Client: The target is an ABM domain-containing protein from Actinomycetes: MSPVIVVATISPKPGEEAAVRDAVLAAIPQVHAEPGCGKYALHEATGDSTDLVMIERWESMEALAAHGKAPALAELGKAIGNLLAAPLDVKTFTAVPAGDDDKGAV

The starting binder is a nanobody, numbered sequentially along its chain: QVQLQESGGGLVQAGGSLRLSCAASAAKRLVLLMGWYRQAPGKERAAAAAAYPSGETYAADSVKGRFTISRDNAKNTVYLQMNSLKPEDTAVYYCAADVYTFYLETYWGQGTQVTVSS

The predicted pose of the binder on its target:
Amino acid sequence: MSPVIVVATISPKPGEEAAVRDAVLAAIPQVHAEPGCGKYALHEATGDSTDLVMIERWESMEALAAHGKAPALAELGKAIGNLLAAPLDVKTFTAVPAGDDDKGAV
Amino acid sequence: QVQLQESGGGLVQAGGSLRLSCAASAAKRLVLLMGWYRQAPGKERAAAAAAYPSGETYAADSVKGRFTISRDNAKNTVYLQMNSLKPEDTAVYYCAADVYTFYLETYWGQGTQVTVSS
């Protein structure tokens, strides 16, 4: 089973930015405890965008699927799903490792 | 809105073949696992075969070697090639797709009847 990298973009409605960010932050500890979670790290855009980006590593497609159905994400979706300006944008990737093991893979 | 369009069921003699297809209309949302469940009369719905976008596939022991699942990611479509059909394969076959909205939800087709006569 190959690790799966996920890039998830979260776009809050105007005026809901802090509520969305705070709810996502509150969910992180539970997600970190989920089986197969290698990374789950929240990022903010550096320019005018209010988008948030979650960068994730899961040990397998099965681990990612289990995360997708786990309580943390279900509860987060109920709390903030109607506070988003657009549907969650989730993309998956596999690494193309190169160079230094630490620097050349997430 | 997510919709699953199934096709390919029907009546076939034992030893014959059928090919099922299922296309998910998911409006650019990530579709993770796609596959087929089947429900024989008086039985619980059980997994038959499934495929991840990675190309990894799974099949129940009862159908291994006879059923082959394949997936076209560009079309969000899975195909179930069913060979060497037996009367015990008679069931309603339901397409299922796990689609990522905010979390992963399973969507189901309406089901297609496969009947294998002896």

Consultant: The structures and binding effects are all computed rather than measured, so they could be mistaken.

Client: The binder's Y100, in CDR3, rests against the target's G68, L73 and V90. True or false: relative to the starting design, Y100V would favor binding.

Consultant: False; it is predicted to disfavor binding, so the starting design remains the incumbent. Valine reaches only V90, and the binder's L32 also loses touch with the target's A65. A short, branched side chain probably cannot span the surface that the ring covers.

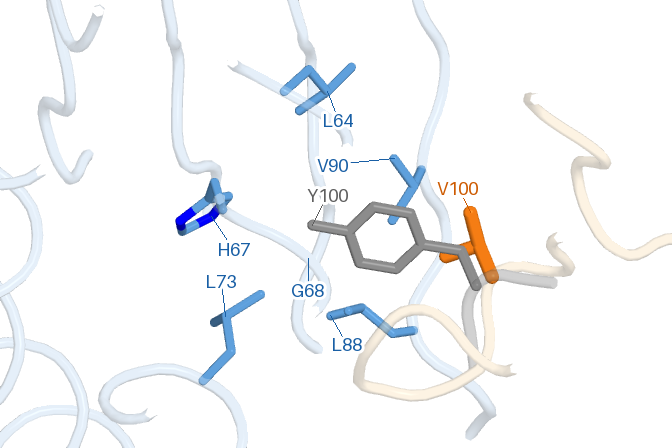
Y100V, with the old side chain in gray, the new one in orange, and target residues including G68, L73 and V90 in blue. Throughout, dashed lines are the polar contacts of just the one model drawn; the description keeps to bonds found in a majority of the models.

Client: Y100F replaces that same tyrosine beside the target's G68, L73 and V90. Does this variant bind less or more avidly than the incumbent?

Consultant: More avidly, by the prediction, and Y100F is carried forward. Phenylalanine keeps a steady contact only with G68, so the contacts don't explain the gain. Perhaps this largely nonpolar patch suits an aromatic ring better without a hydroxyl that must shed water.

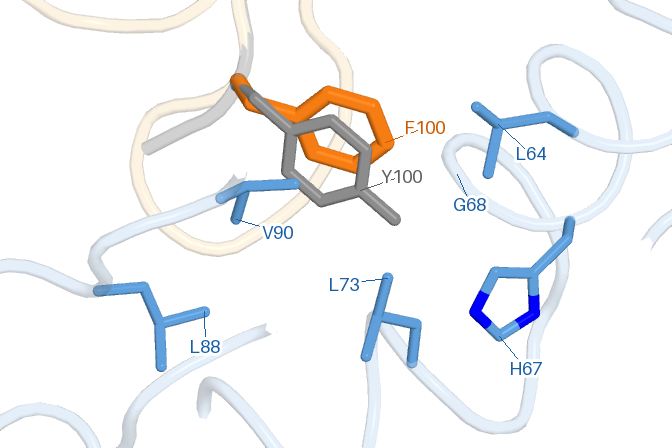
Y100F beside target residues G68, L73 and V90.

Client: The binder's E56, in CDR2, sits near the target's E62, another negative charge. In deciding what to keep, should I expect the E56I variant to bind worse than the incumbent?

Consultant: Yes, it is predicted to bind worse, so E56 stays. Isoleucine removes the apparent repulsion but finds no lasting contact with the target. The contacts leave the loss unexplained, though a hydrophobic side chain without a partner may be a liability.

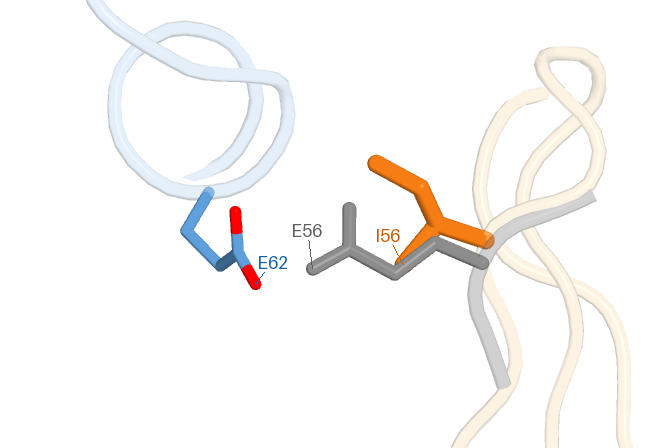
E56I with the target's E62.

Client: In CDR3, the binder's F102 nestles among the target's L76, G77, I80, L84 and L88. Does F102S weaken or strengthen binding?

Consultant: It greatly weakens predicted binding and is dropped. Serine touches only G77, and a new contact between the binder's F100 and the target's V90 doesn't compensate. The likely cause is that a small polar residue leaves this hydrophobic pocket unfilled.

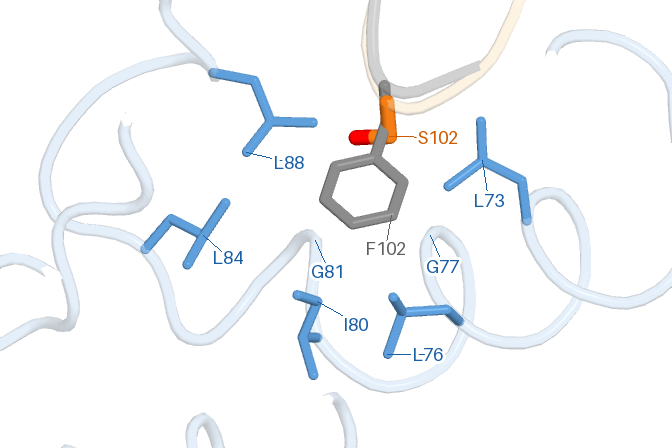
F102S among target residues L76, G77, I80, L84 and L88.

Client: The binder's L32, in CDR1, leans on L64 and A65 in a target helix. Should I expect L32E to boost binding?

Consultant: No, expect a steep decline, and the incumbent stands. This variant cannot be placed on the target with confidence, so there are no new contacts to describe. Forcing a charge against nonpolar side chains is a plausible cause.

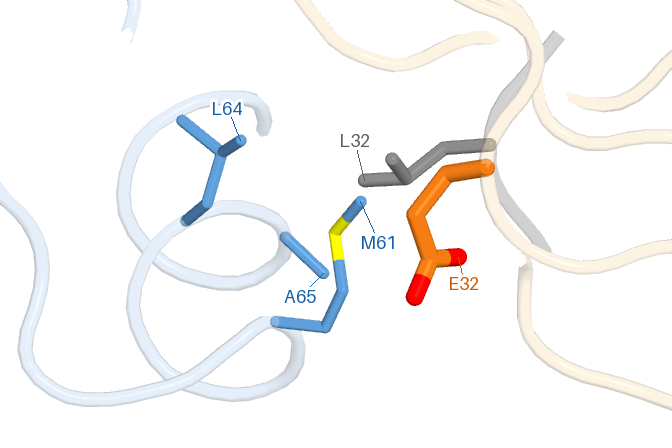
L32E with target residues M61, L64 and A65.

Client: Staying with the leucine that meets the target's L64 and A65, does L32P do anything to binding at all?

Consultant: Yes, it is predicted to weaken it severely, so L32 stays. Again, no reliable arrangement of the complex emerges. Proline lacks leucine's reach and restricts the backbone, and either could disturb the fit against the helix.

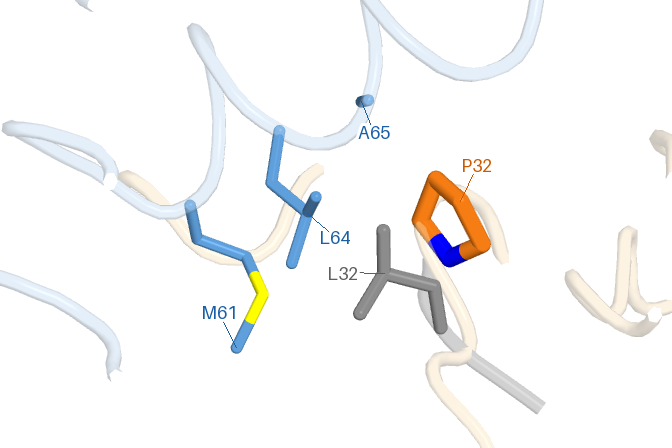
L32P with target residues M61, L64 and A65.

Client: In the incumbent, L30 of CDR1 touches V90 on a target strand. True or false: L30F would favor binding.

Consultant: False; predicted binding is about the same, and the edit isn't adopted. Phenylalanine reaches the target's T92 as well as V90. Elsewhere, the binder's F100 picks up V90, while its S54 loses the target's M61. These shifts may offset each other, or the extra contact with the strand may be worth little.

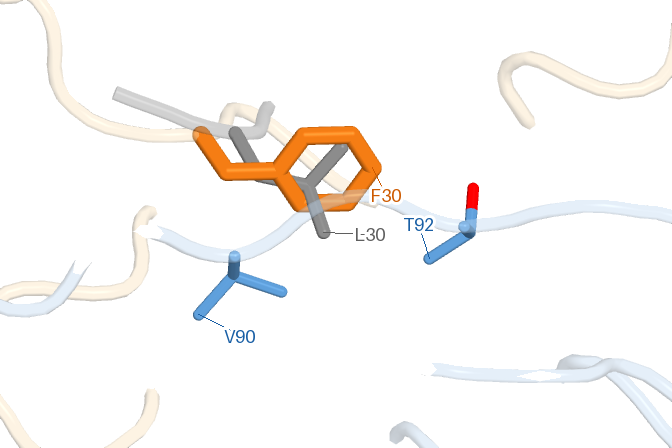
L30F next to target residues V90 and T92.

Client: E56K reverses the binder's negative charge near the target's E62. Does that variant bind less or more avidly than the incumbent?

Consultant: Far less avidly, according to the prediction, so it is discarded. Yet lysine lies against E62 and forms a salt bridge with it, while the binder's L30 gains the target's T92 and its F100 gains L73. Those contacts don't account for the result. Since isoleucine also fares worse, glutamate may contribute something that its closeness to E62 obscures.

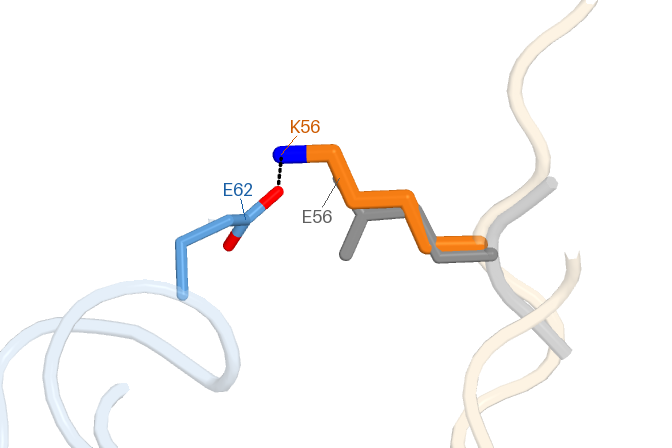
E56K with the target's E62.

Client: L30Q puts a polar side chain where the binder's leucine meets the target's V90. For choosing what to keep, should this variant bind worse than the incumbent?

Consultant: No, it is expected to bind about the same, and L30 remains. Glutamine contacts both V90 and T92 of the target. The binder's L32 adds the target's M61, and its F100 adds L64 and V90. With aliphatic, aromatic and polar residues faring alike, position 30 seems tolerant.

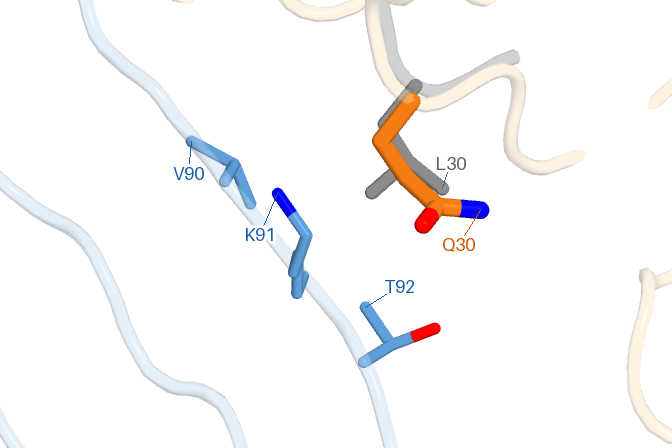
L30Q next to target residues V90, K91 and T92.

Client: The binder's S54, in CDR2, lies against the target's M61. Does S54N weaken or strengthen binding?

Consultant: It strengthens computed binding, making S54N/Y100F the incumbent. Asparagine has the same partner, M61, so no new contact explains the gain. Its larger amide side chain might fit the methionine more closely while remaining comfortable in water.

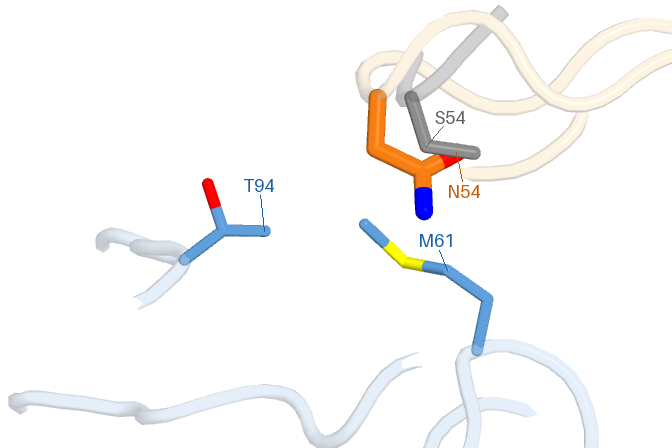
S54N with target residues M61 and T94.

Client: L32A shortens the binder's leucine that rests on the target's L64 and A65. Should I expect a boost in binding?

Consultant: No, expect a large decline, so the edit is left out. Alanine loses both partners and only grazes the target's M61. The binder's F102 also shifts, leaving the target's G81 for L76, G77 and I80. Because alanine brings neither a charge nor proline's constraint, leucine's nonpolar bulk itself appears to matter.

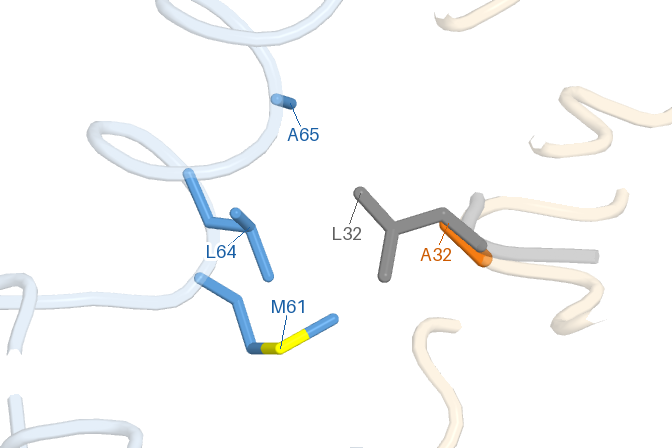
L32A with target residues M61, L64 and A65.

Client: With S54N now in place, the binder's L32 still meets the target's L64 and A65. Does L32E do anything to binding in this background?

Consultant: Yes, it sharply weakens modelled binding, and the incumbent holds. This time glutamate is seen touching A65 and hydrogen bonding to its backbone, but L64 is lost. The binder's F102 gains the target's G77, I80 and L88. The hydrogen bond probably cannot repay the cost of trading hydrophobic contact for a partly buried charge.

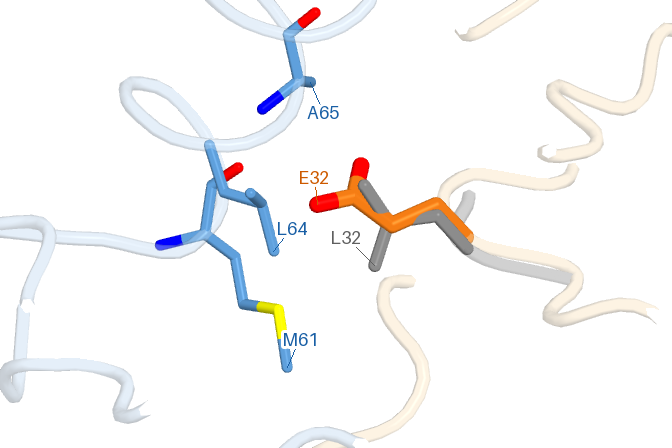
L32E in the S54N/Y100F background, with target residues M61, L64 and A65.

Client: The binder's L104, in CDR3, lies along the target's A65, G68 and K69, and its backbone hydrogen bonds to that of G68. True or false: L104D would favor binding.

Consultant: False; it is predicted to disfavor binding strongly and isn't kept. Aspartate retains only K69, and the backbone bond disappears. The binder also loses the salt bridge from its D98 to K69, along with the contacts of its F102 and Y103 with the target's G81 and L73, respectively. Its F100 gains the target's L64, H67 and L73. Replacing leucine with a short, charged residue seems to unseat much of the loop.

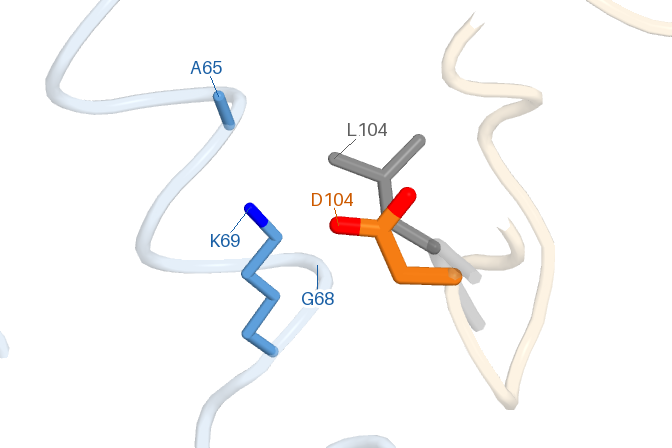
L104D against target residues A65, G68 and K69.

Client: Next door, the binder's Y103 touches the target's L73 and A74. Does the Y103T variant bind less or more avidly than the incumbent?

Consultant: More avidly, as modelled, so the incumbent becomes S54N/Y100F/Y103T. Threonine keeps both partners. The binder's F100 gains the target's L64, and its F102 exchanges G81 for L73 and L76. The smaller residue may let the neighboring rings settle more snugly against the target's helices.

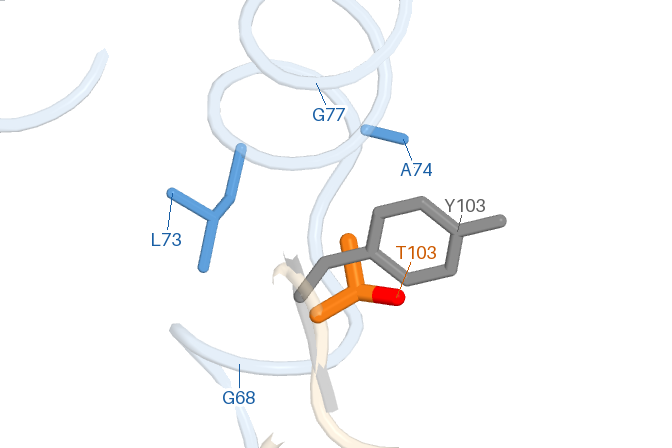
Y103T near target residues L73, A74 and G77.

Client: L104Y enlarges the binder's leucine that covers the target's A65, G68 and K69 and shares a backbone bond with G68. Before I decide on it, should this variant bind worse than the incumbent?

Consultant: Yes, it is expected to bind worse, so L104 stays. Tyrosine touches the same residues, but the backbone bond is gone. The binder's D98 loses its salt bridge to K69, and its T103 leaves the target's L73 and A74. The bulky ring may prop the loop away from the surface.

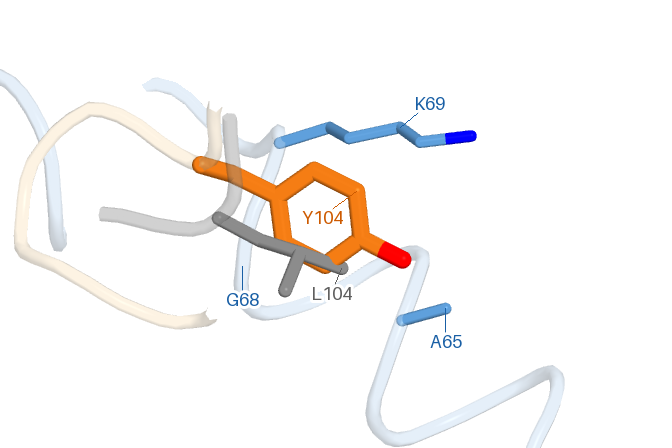
L104Y against target residues A65, G68 and K69.

Client: Take that same leucine, backbone-bonded to the target's G68 and flanked by A65 and K69. Does L104P weaken or strengthen binding?

Consultant: It weakens predicted binding by a wide margin, leaving the incumbent unchanged. Proline contacts only K69 and makes no backbone bond to G68. The binder again loses its D98 salt bridge and its T103 contacts, although its F100 adds the target's L73 and V90. Proline has no backbone amide hydrogen to donate, and its rigid ring probably reshapes the loop.

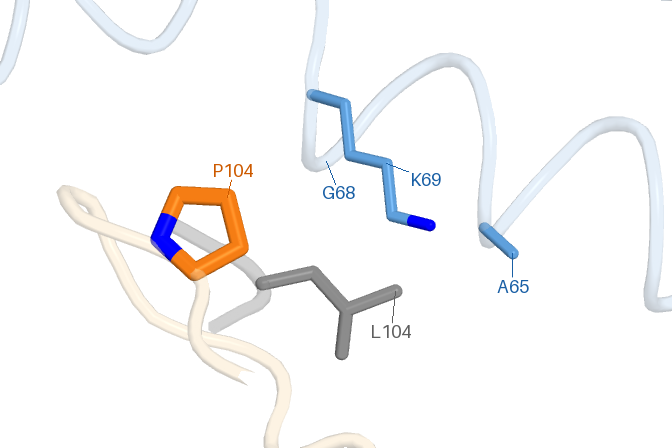
L104P against target residues A65, G68 and K69.

Client: The binder's D98, in CDR3, forms the salt bridge with the target's K69. Should I expect D98W to boost binding?

Consultant: No, expect a decline, and D98 is retained. Tryptophan lies against the target's A65 and K69 but cannot form the salt bridge. Pairing with the lysine's charge seems more valuable here than covering extra surface.

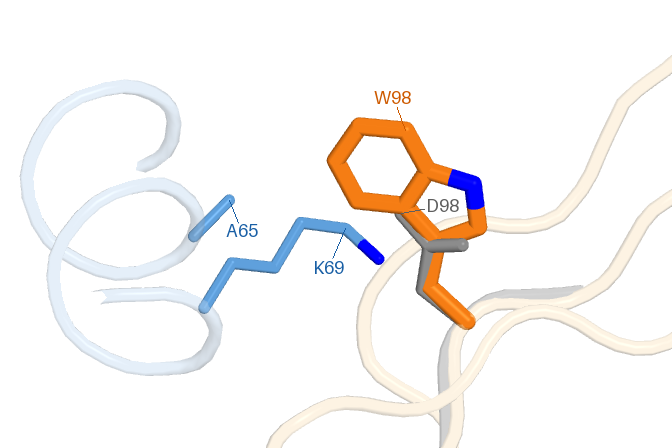
D98W with target residues A65 and K69.

Client: The binder's F102 now sits among the target's L73, L76, G77, I80, L84 and L88. Does F102Y do anything to binding at all?

Consultant: Yes, it is predicted to weaken it, so phenylalanine stays. Tyrosine touches the target's G81 and hydrogen bonds to its backbone, but keeps only L84 among the former partners. The hydroxyl's need for a polar partner likely draws the ring out of the hydrophobic pocket.

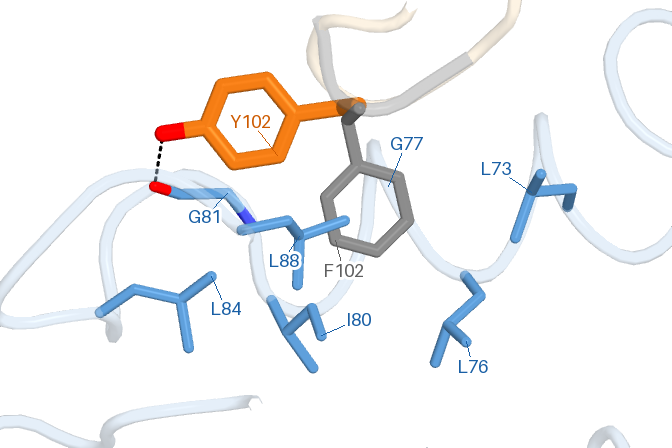
F102Y among target residues L73, L76, I80, G81, L84 and L88.

Client: Which design comes out best overall?

Consultant: S54N/Y100F/Y103T, which is predicted to bind far better than the starting design and has a confidently modelled interface. Its sequence is: QVQLQESGGGLVQAGGSLRLSCAASAAKRLVLLMGWYRQAPGKERAAAAAAYPNGETYAADSVKGRFTISRDNAKNTVYLQMNSLKPEDTAVYYCAADVFTFTLETYWGQGTQVTVSS

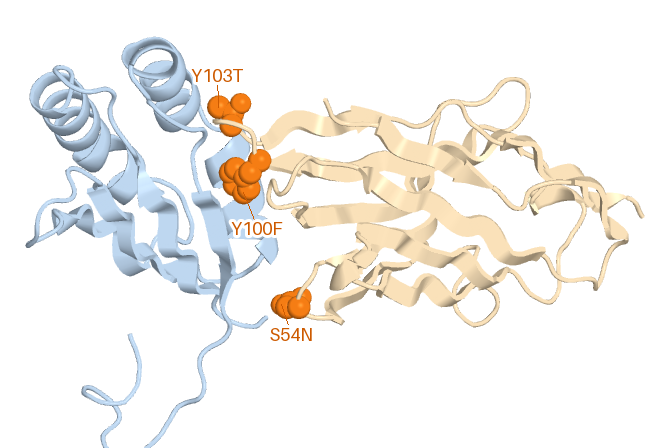
The whole final complex, with the target in pale blue, the binder in pale orange and the side chains of S54N/Y100F/Y103T as orange spheres.

Client: What does this target want from a binder, then?

Consultant: The predictions favor well-fitted hydrophobic side chains against its helices. The binder's L32 covers the target's M61, L64 and A65, and its F102 fills the pocket lined by L73, L76, I80, L84 and L88. Leucine also suits binder position 104, where every replacement tried loses both the backbone bond to the target's G68 and the salt bridge from the binder's D98 to K69. That aspartate is worth keeping too.

Around this core, they favor phenylalanine over tyrosine or valine at binder position 100, compact threonine at 103 and asparagine at 54, while position 30 accepts varied chemistry. They also favor keeping the binder's E56 despite the target's nearby E62; in the final model it hydrogen bonds to the backbone of the target's S2.

They argue against shrinking the binder's L32 or F102, putting an acid or proline at 32 or 104, enlarging L104 to tyrosine, or adding a hydroxyl to F102. A new hydrogen bond or salt bridge is not enough reason to keep an edit, since L32E, E56K and F102Y each show one and are still predicted to bind worse.